Researcher: The binder covers a largely helical, aromatic-rich surface of a DUF6879 domain-containing protein from Actinomycetes.

The target is: MSEILPVFPGHRLGLDDYIADYYHYFWQTDSTGCWKLERRQTFRELNNPSWEASSQGDWPCALKLLEEGRAQVKDYQRRVLEHGFEFRRVRIVEVPFSAYLIWELNSLLIRHEYGERIRVVTGGAISRFERHAPLPEIVVLGTQVVYQVIYGSSGLAEGAMKSTDPTDIRFWADFIERLYGDGEELDSYFQREVAGLRPVEEE

The starting minibinder is: MKKEKIMKKIASLFRKSKDPKELIKAILKVLRDNDVDDDDDDIEDFFAFLAFFSNFGTSFYRIYEEVKKELKKK

Here is the predicted structure of the unmutated complex.
Amino acid sequence: MSEILPVFPGHRLGLDDYIADYYHYFWQTDSTGCWKLERRQTFRELNNPSWEASSQGDWPCALKLLEEGRAQVKDYQRRVLEHGFEFRRVRIVEVPFSAYLIWELNSLLIRHEYGERIRVVTGGAISRFERHAPLPEIVVLGTQVVYQVIYGSSGLAEGAMKSTDPTDIRFWADFIERLYGDGEELDSYFQREVAGLRPVEEE
Amino acid sequence: MKKEKIMKKIASLFRKSKDPKELIKAILKVLRDNDVDDDDDDIEDFFAFLAFFSNFGTSFYRIYEEVKKELKKK
Repeated sequence: MSEILPVFPGHRLGLDDYIADYYHYFWQTDSTGCWKLERRQTFRELNNPSWEASSQGDWPCALKLLEEGRAQVKDYQRRVLEHGFEFRRVRIVEVPFSAYLIWELNSLLIRHEYGERIRVVTGGAISRFERHAPLPEIVVLGTQVVYQVIYGSSGLAEGAMKSTDPTDIRFWADFIERLYGDGEELDSYFQREVAGLRPVEEE
Repeated sequence: MKKEKIMKKIASLFRKSKDPKELIKAILKVLRDNDVDDDDDDIEDFFAFLAFFSNFGTSFYRIYEEVKKELKKK
């Protein structure tokens, strides 16, 4: 059993290059599909009206704006299905929930409804992998590429480390798949632990 | 023309612009400069990816539909 995660020896991409590189592989993904490991409890969202409303304390507006975006989520999920693959996410959560996480789980529920496979894993369930450092933010696109996404202290994405080494890709896909297997479906978790909560911003 | 270069330019525009009218014009210029027309499957994949990737939700849908509409004009 490996408690030491591999060093990620890939190339550093800046943010715009990361986005373009991700796009290059995304629509070429085969039926192997994608895996995402999302560990951070807070991210900074740019140009997101719903998150902005939430962070300003207007929760009804934040929810309304998520609902108004539902058609776009449905449309891109339909295109993912037409391309013949699934996107699967493990969302690691800690309690008490951050304000961002409460908002994000509401947003993710819509993605889940239209085809993203999302399961929740608690911080306790992954603690043995974090004796030396937190788990990284990982995206695996089929058998083609794996990224470790790099975030600045503000929570903004700054780019990624990229590897196309099949050993790295297989390791992270298998790792995330195992966590996913032990995870709870987002809709079940949401109804039990999240429904009825609202973010409390500390301003 | 590399699709990734076009995507990089469009993604940068969405991150930097706060005026929907100017954003639509800038995106149209990028698409026209690269000979992308309204029936190109790549345009649909570009916007679906951006909606997937960056949670640009409602803003993306409105801008995408207007860009597509304007591309149909010669």

How do they meet?

Modeller: The binder's first and third helices lie against the target, with binder Phe49, Phe52 and Phe53 around target Tyr22. All structures and outcomes here are computed, not measured. Each variant is compared with the reference, the best design so far.

Researcher: Does changing Ser12 to Asn and Glu44 to Phe strengthen binding?

Modeller: No, predicted binding weakens. Asn12, like serine, only grazes target Asp16. Phe44 gives up a salt bridge to target Arg79 and finds no lasting partner, a plausible cost.

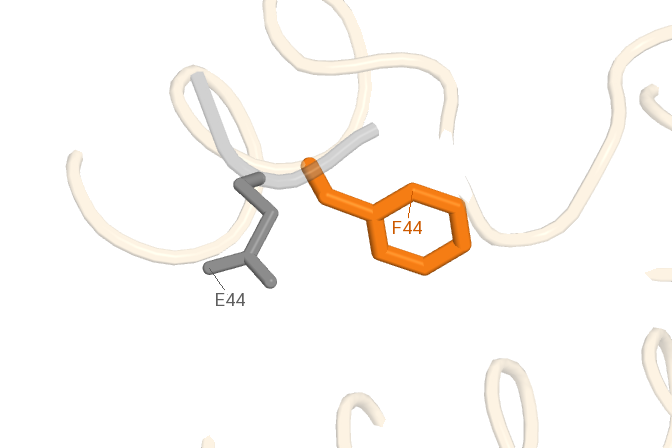
Glu44 to Phe, with the old side chain gray, the new orange, and no target residue (otherwise blue) near enough to draw. Throughout, dashed lines are the polar contacts of just the one model drawn; the text follows the consensus of the predictions, so the two can differ.

Researcher: Predict the consequence of Lys8 to Ser, Arg15 to Phe, Ala51 to Leu and Phe53 to His.

Modeller: Probably weaker engagement. Salt bridges from positions 8 and 15 to target Asp17 and Asp16 disappear. Leu51 and His53 add contacts, but neighbouring Phe52 leaves target Tyr22 and Tyr76, suggesting disturbed aromatic packing.

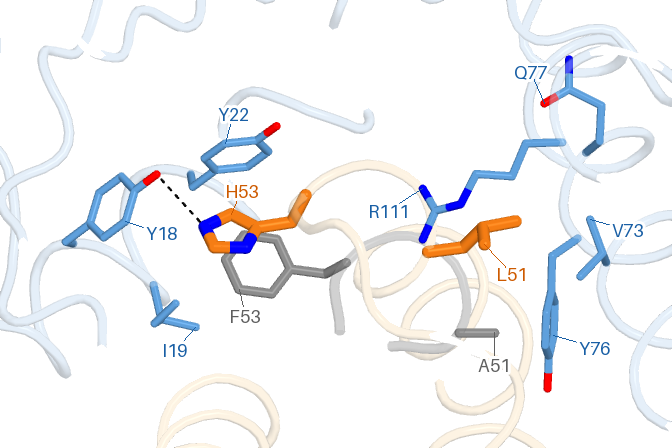
Phe53 to His and Ala51 to Leu, near target Tyr18, Tyr22 and Tyr76.

Researcher: Say we try Ala11 to Lys, Phe53 to Val, Asn55 to His and Gly57 to Leu. Gain, loss or no real change?

Modeller: A large predicted loss, with no reliable pose. Lysine may crowd target Ile19, and valine may underfill the site at target Tyr18, Ile19 and Tyr22.

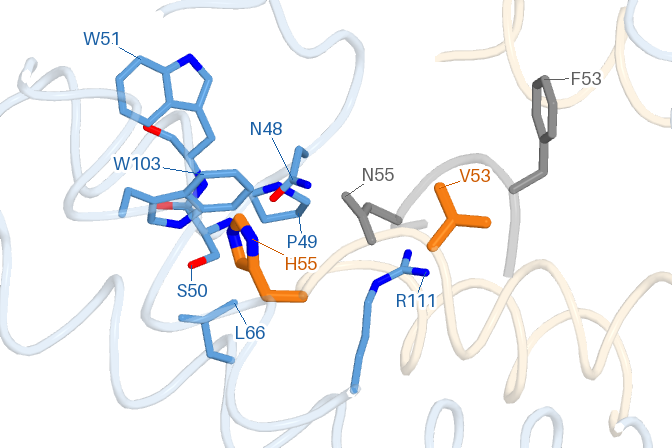
Asn55 to His and Phe53 to Val on the earlier pose, near target Asn48, Trp103 and Arg111.

Researcher: Do Lys3 to Arg, Phe49 to Ile, Phe52 to Lys and Phe53 to Tyr tighten the hold?

Modeller: No, predicted binding is far weaker, and the binder cannot be placed confidently. All three central phenylalanines change together. A charge at 52, where a ring met target Phe26 and Phe87, seems especially unsuitable.

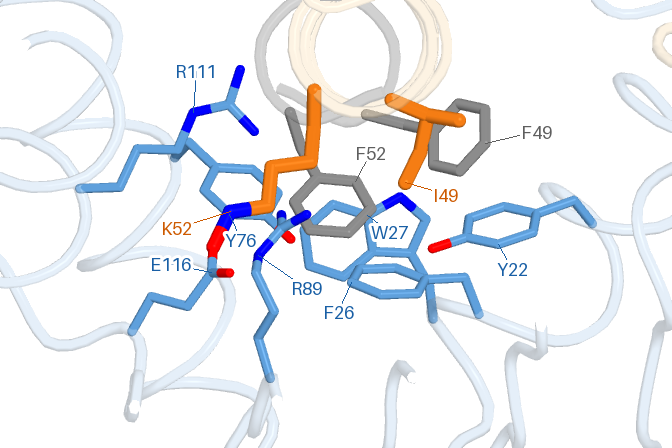
Phe52 to Lys and Phe49 to Ile, near target Tyr22, Phe26 and Trp27.

Researcher: What follows from Met7 to Tyr, Lys8 to Arg, Ser12 to Arg and Asn55 to Leu?

Modeller: Probably much weaker engagement. Tyr7 stays on target Tyr23, and both arginines pair with target aspartates. Leu55, however, trades hydrogen bonds with target Asn48 and Arg111 for contact with Leu15 and Ile19, perhaps misplacing the binder's loop.

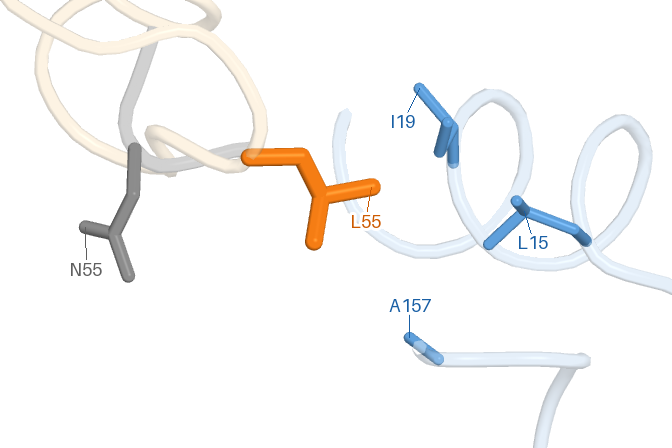
Asn55 to Leu, near target Leu15 and Ile19.

Researcher: Suppose we make Phe14 to Val and Asn55 to Pro. Gain or loss?

Modeller: A predicted loss. Val14 loses the backbone hydrogen bond to target Asn47, and Pro55 merely brushes target Leu46. Little seems to replace the lost polar contacts.

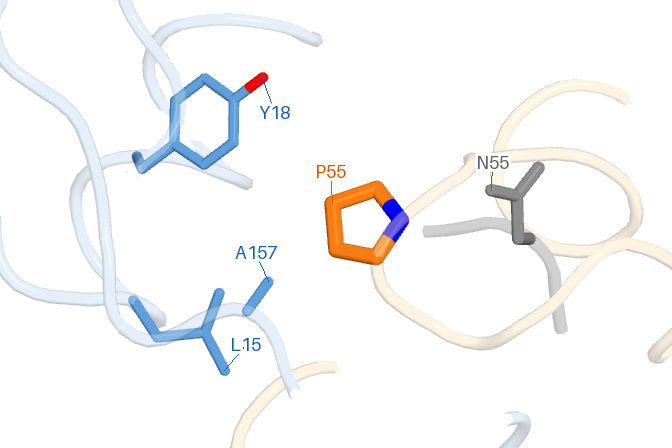
Asn55 to Pro, near target Leu15 and Tyr18.

Researcher: Do Asp19 to Ser, Asn55 to Pro, Phe56 to Ser and Tyr61 to Pro strengthen binding?

Modeller: Yes, predicted binding is far stronger, and this becomes the reference. The pose shifts: Pro55 rests on target Phe43 and hydrogen-bonds through its backbone to Arg89. Where Phe56 hardly engaged, serine hydrogen-bonds to target Glu45 and Ser107 and touches Trp103. Pro61 meets target Gly69, while Ser19 has no stable contact. Pro55 also featured in the weaker previous variant, so its value may depend on its neighbours.

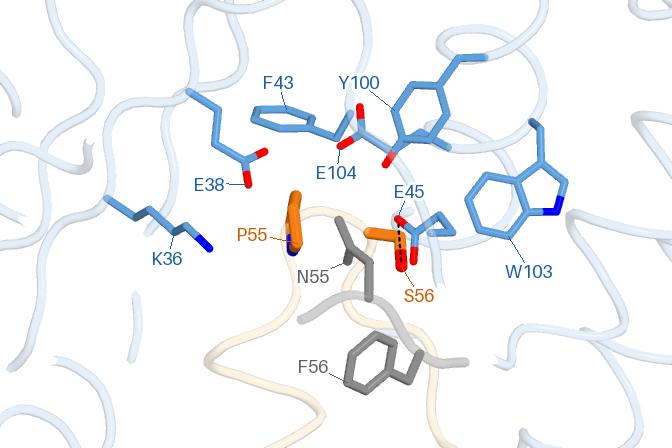
Asn55 to Pro and Phe56 to Ser, near target Phe43, Glu45 and Trp103.

Researcher: Predict the effect of Arg15 to Trp, Phe46 to Val, Phe53 to Met and Pro55 to Leu.

Modeller: Probably much weaker engagement. Val46 keeps target Tyr23, but the others shed partners on the target: Trp15 loses Asp16 and Leu46, Met53 loses Tyr18 and Ile19, and Leu55 loses Phe43 and Arg89. The damage may be shared.

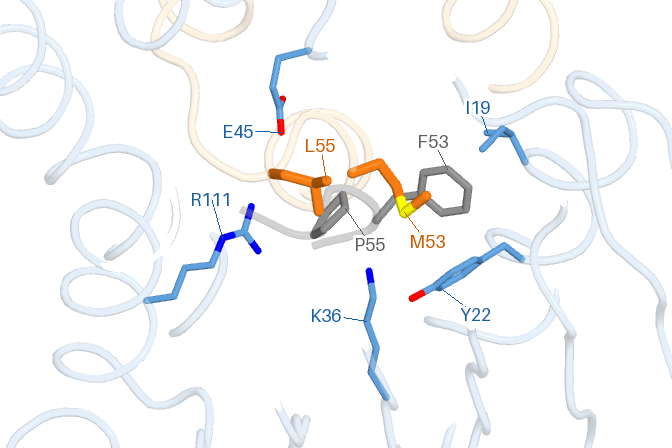
Pro55 to Leu and Phe53 to Met, near target Ile19, Tyr22 and Arg111.

Researcher: Say we introduce Ala48 to Thr and Ala51 to Ser. Gain, loss or neither?

Modeller: No real change is predicted, so the reference stays. Thr48 keeps target Trp27 and Tyr76. Ser51 adds hydrogen bonds to target Arg111, possibly offset by lost salt bridges from binder Asp41 and Glu44 to target Arg79.

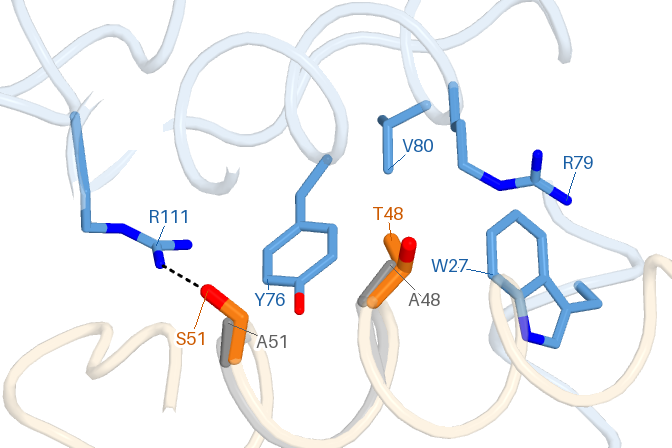
Ala48 to Thr and Ala51 to Ser, near target Trp27, Tyr76 and Arg111.

Researcher: Do Phe47 to Thr and Phe49 to Arg improve the hold?

Modeller: No, predicted binding falls sharply, leaving no trustworthy pose. Phe47 lay against target Tyr76, and Phe49 against Tyr22, Tyr23 and Phe26. Polar replacements probably suit those rings poorly.

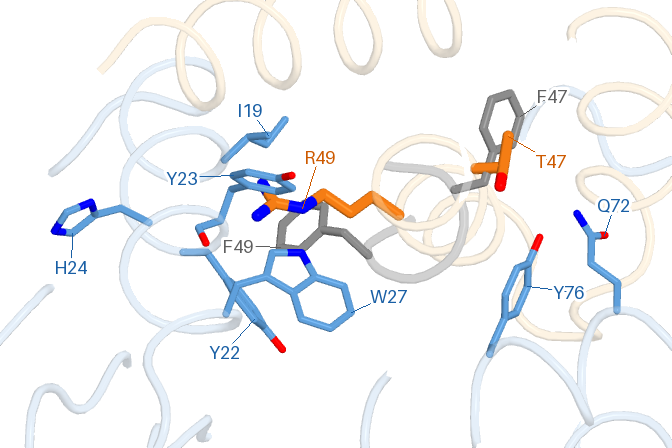
Phe49 to Arg and Phe47 to Thr on the earlier pose, near target Tyr22, Tyr23 and Tyr76.

Researcher: What would Phe14 to Tyr and Pro55 to Met do?

Modeller: Probably weaken engagement. Tyr14 preserves the backbone bond to target Asn47. Met55, like leucine, exchanges target Phe43 and Arg89 for a backbone bond to Arg111, suggesting that proline's rigidity suits this pose.

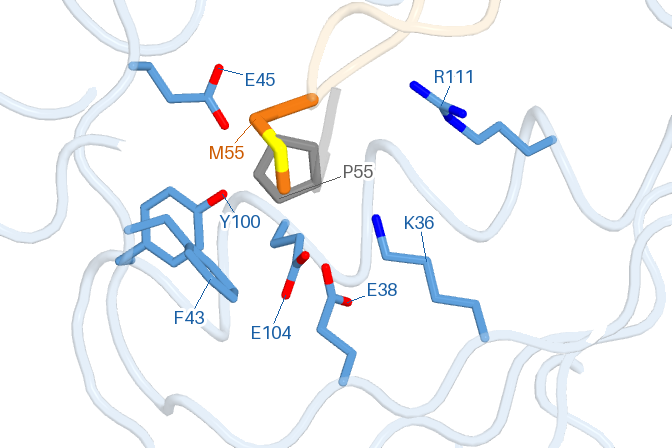
Pro55 to Met, near target Phe43 and Arg111.

Researcher: Take Ser12 to Ala, Ala51 to Glu, Gly57 to Ser and Pro61 to Leu. Gain or loss?

Modeller: A large predicted loss. Position 12 remains unengaged, Glu51 puts a charge against target Tyr76, and Leu61 moves from target Gly69 to Gln72. Ser57 loses the backbone bond to target Arg111, so the loop may need glycine's freedom.

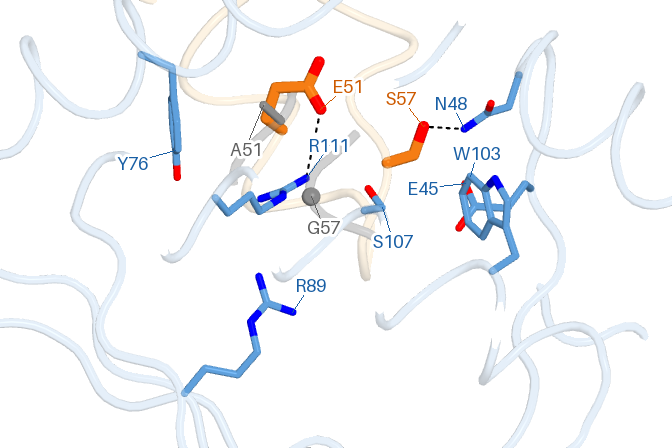
Ala51 to Glu and Gly57 to Ser, near target Tyr76 and Arg111.

Researcher: Do Lys8 to Ala and Ala51 to Ser strengthen binding?

Modeller: Yes, predicted binding improves, making this the reference. Ala8 keeps target Asp16 and swaps Ala20 for Ile19, while Ser51 hydrogen-bonds to target Arg111. Binder Arg15 trades its Asp16 salt bridge for target Leu156 and the Ala157 backbone. Ser51 brought no gain alongside Thr48, so Ala8 may matter, but neither substitution is isolated.

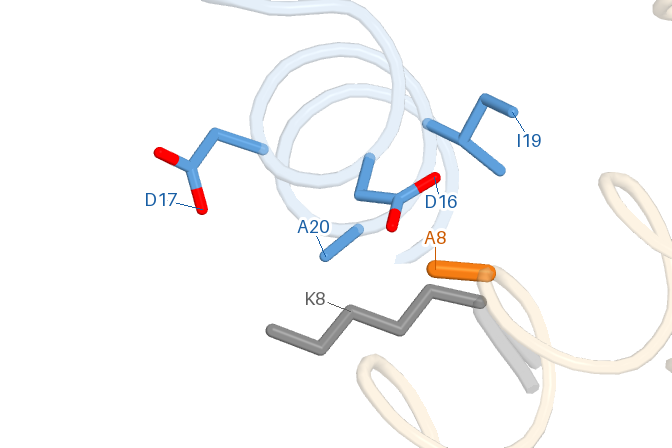
Lys8 to Ala, near target Asp16, Ile19 and Ala20.

Researcher: Predict the consequence of Ser51 to Trp and Ser56 to Phe.

Modeller: Probably weaker engagement. The pose shifts, Trp51 loses the hydrogen bond to target Arg111, and Phe56 loses those to Glu45 and Ser107. Bulky rings seem a poor exchange for these small hydroxyl side chains.

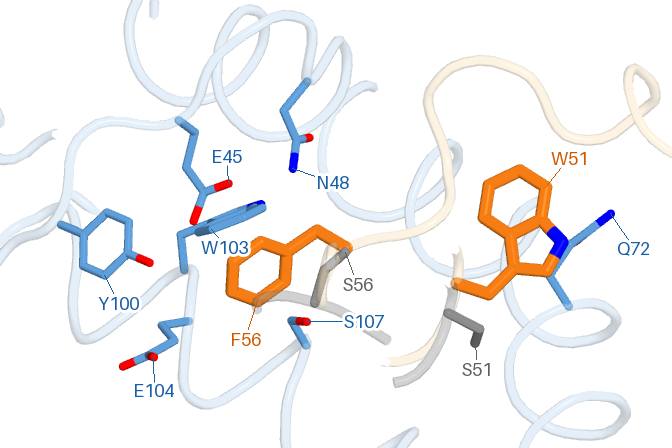
Ser56 to Phe and Ser51 to Trp, near target Glu45, Gln72 and Ser107.

Researcher: Say we make Arg15 to Lys, Phe46 to Ala, Phe52 to Lys and Glu65 to Val. Gain or loss?

Modeller: A large predicted loss. Lys15 retains only target Leu15, Ala46 leaves target Tyr23, and position 65 was already peripheral. Lys52 brings positive charge into a hydrophobic site beside target Arg111, which probably repels it.

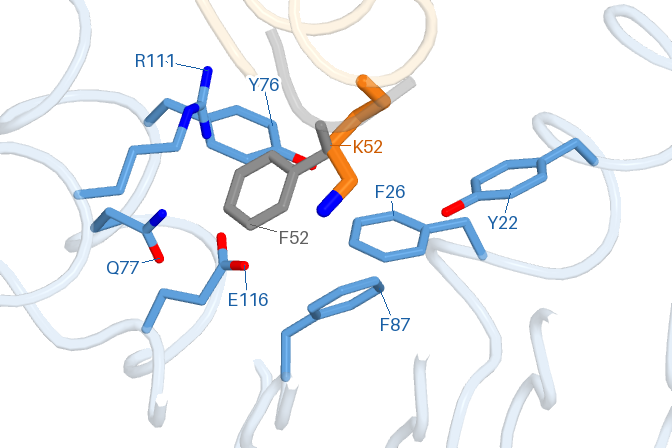
Phe52 to Lys, near target Phe26, Phe87 and Arg111.

Researcher: Which design is best overall?

Modeller: The one carrying Lys8 to Ala, Asp19 to Ser, Ala51 to Ser, Asn55 to Pro, Phe56 to Ser and Tyr61 to Pro. It has a confident modelled interface and far stronger predicted binding than the start.

Its sequence is: MKKEKIMAKIASLFRKSKSPKELIKAILKVLRDNDVDDDDDDIEDFFAFLSFFSPSGTSFPRIYEEVKKELKKK

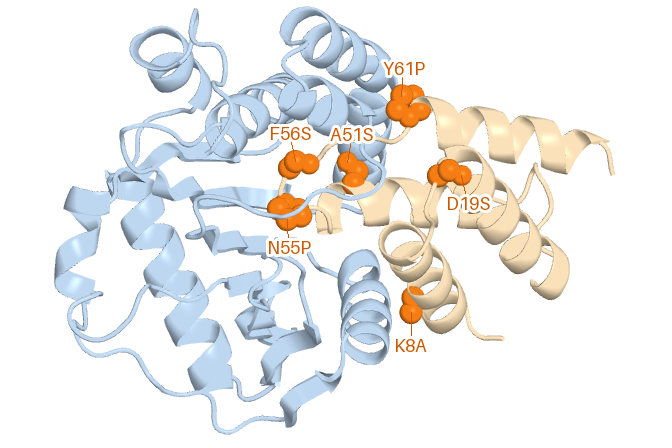
The final complex, with the target pale blue, the binder pale orange and substituted side chains as orange spheres.

Researcher: What does this target want from a binder?

Modeller: The predictions favor phenylalanines at binder positions 46, 47, 49, 52 and 53, against the target's aromatic surface. They favor Pro55, Ser56 and Gly57 together, reaching target Phe43, Glu45 and Arg111, with Pro61 nearby. Small residues suit positions 8 and 51, arginine suits 15, and acids on the third helix complement target Arg79. Because substitutions came in groups, each preference is an inference. The predictions argue against charge or shrinkage among the phenylalanines, bulk at 51 or 56, and long flexible side chains at 55.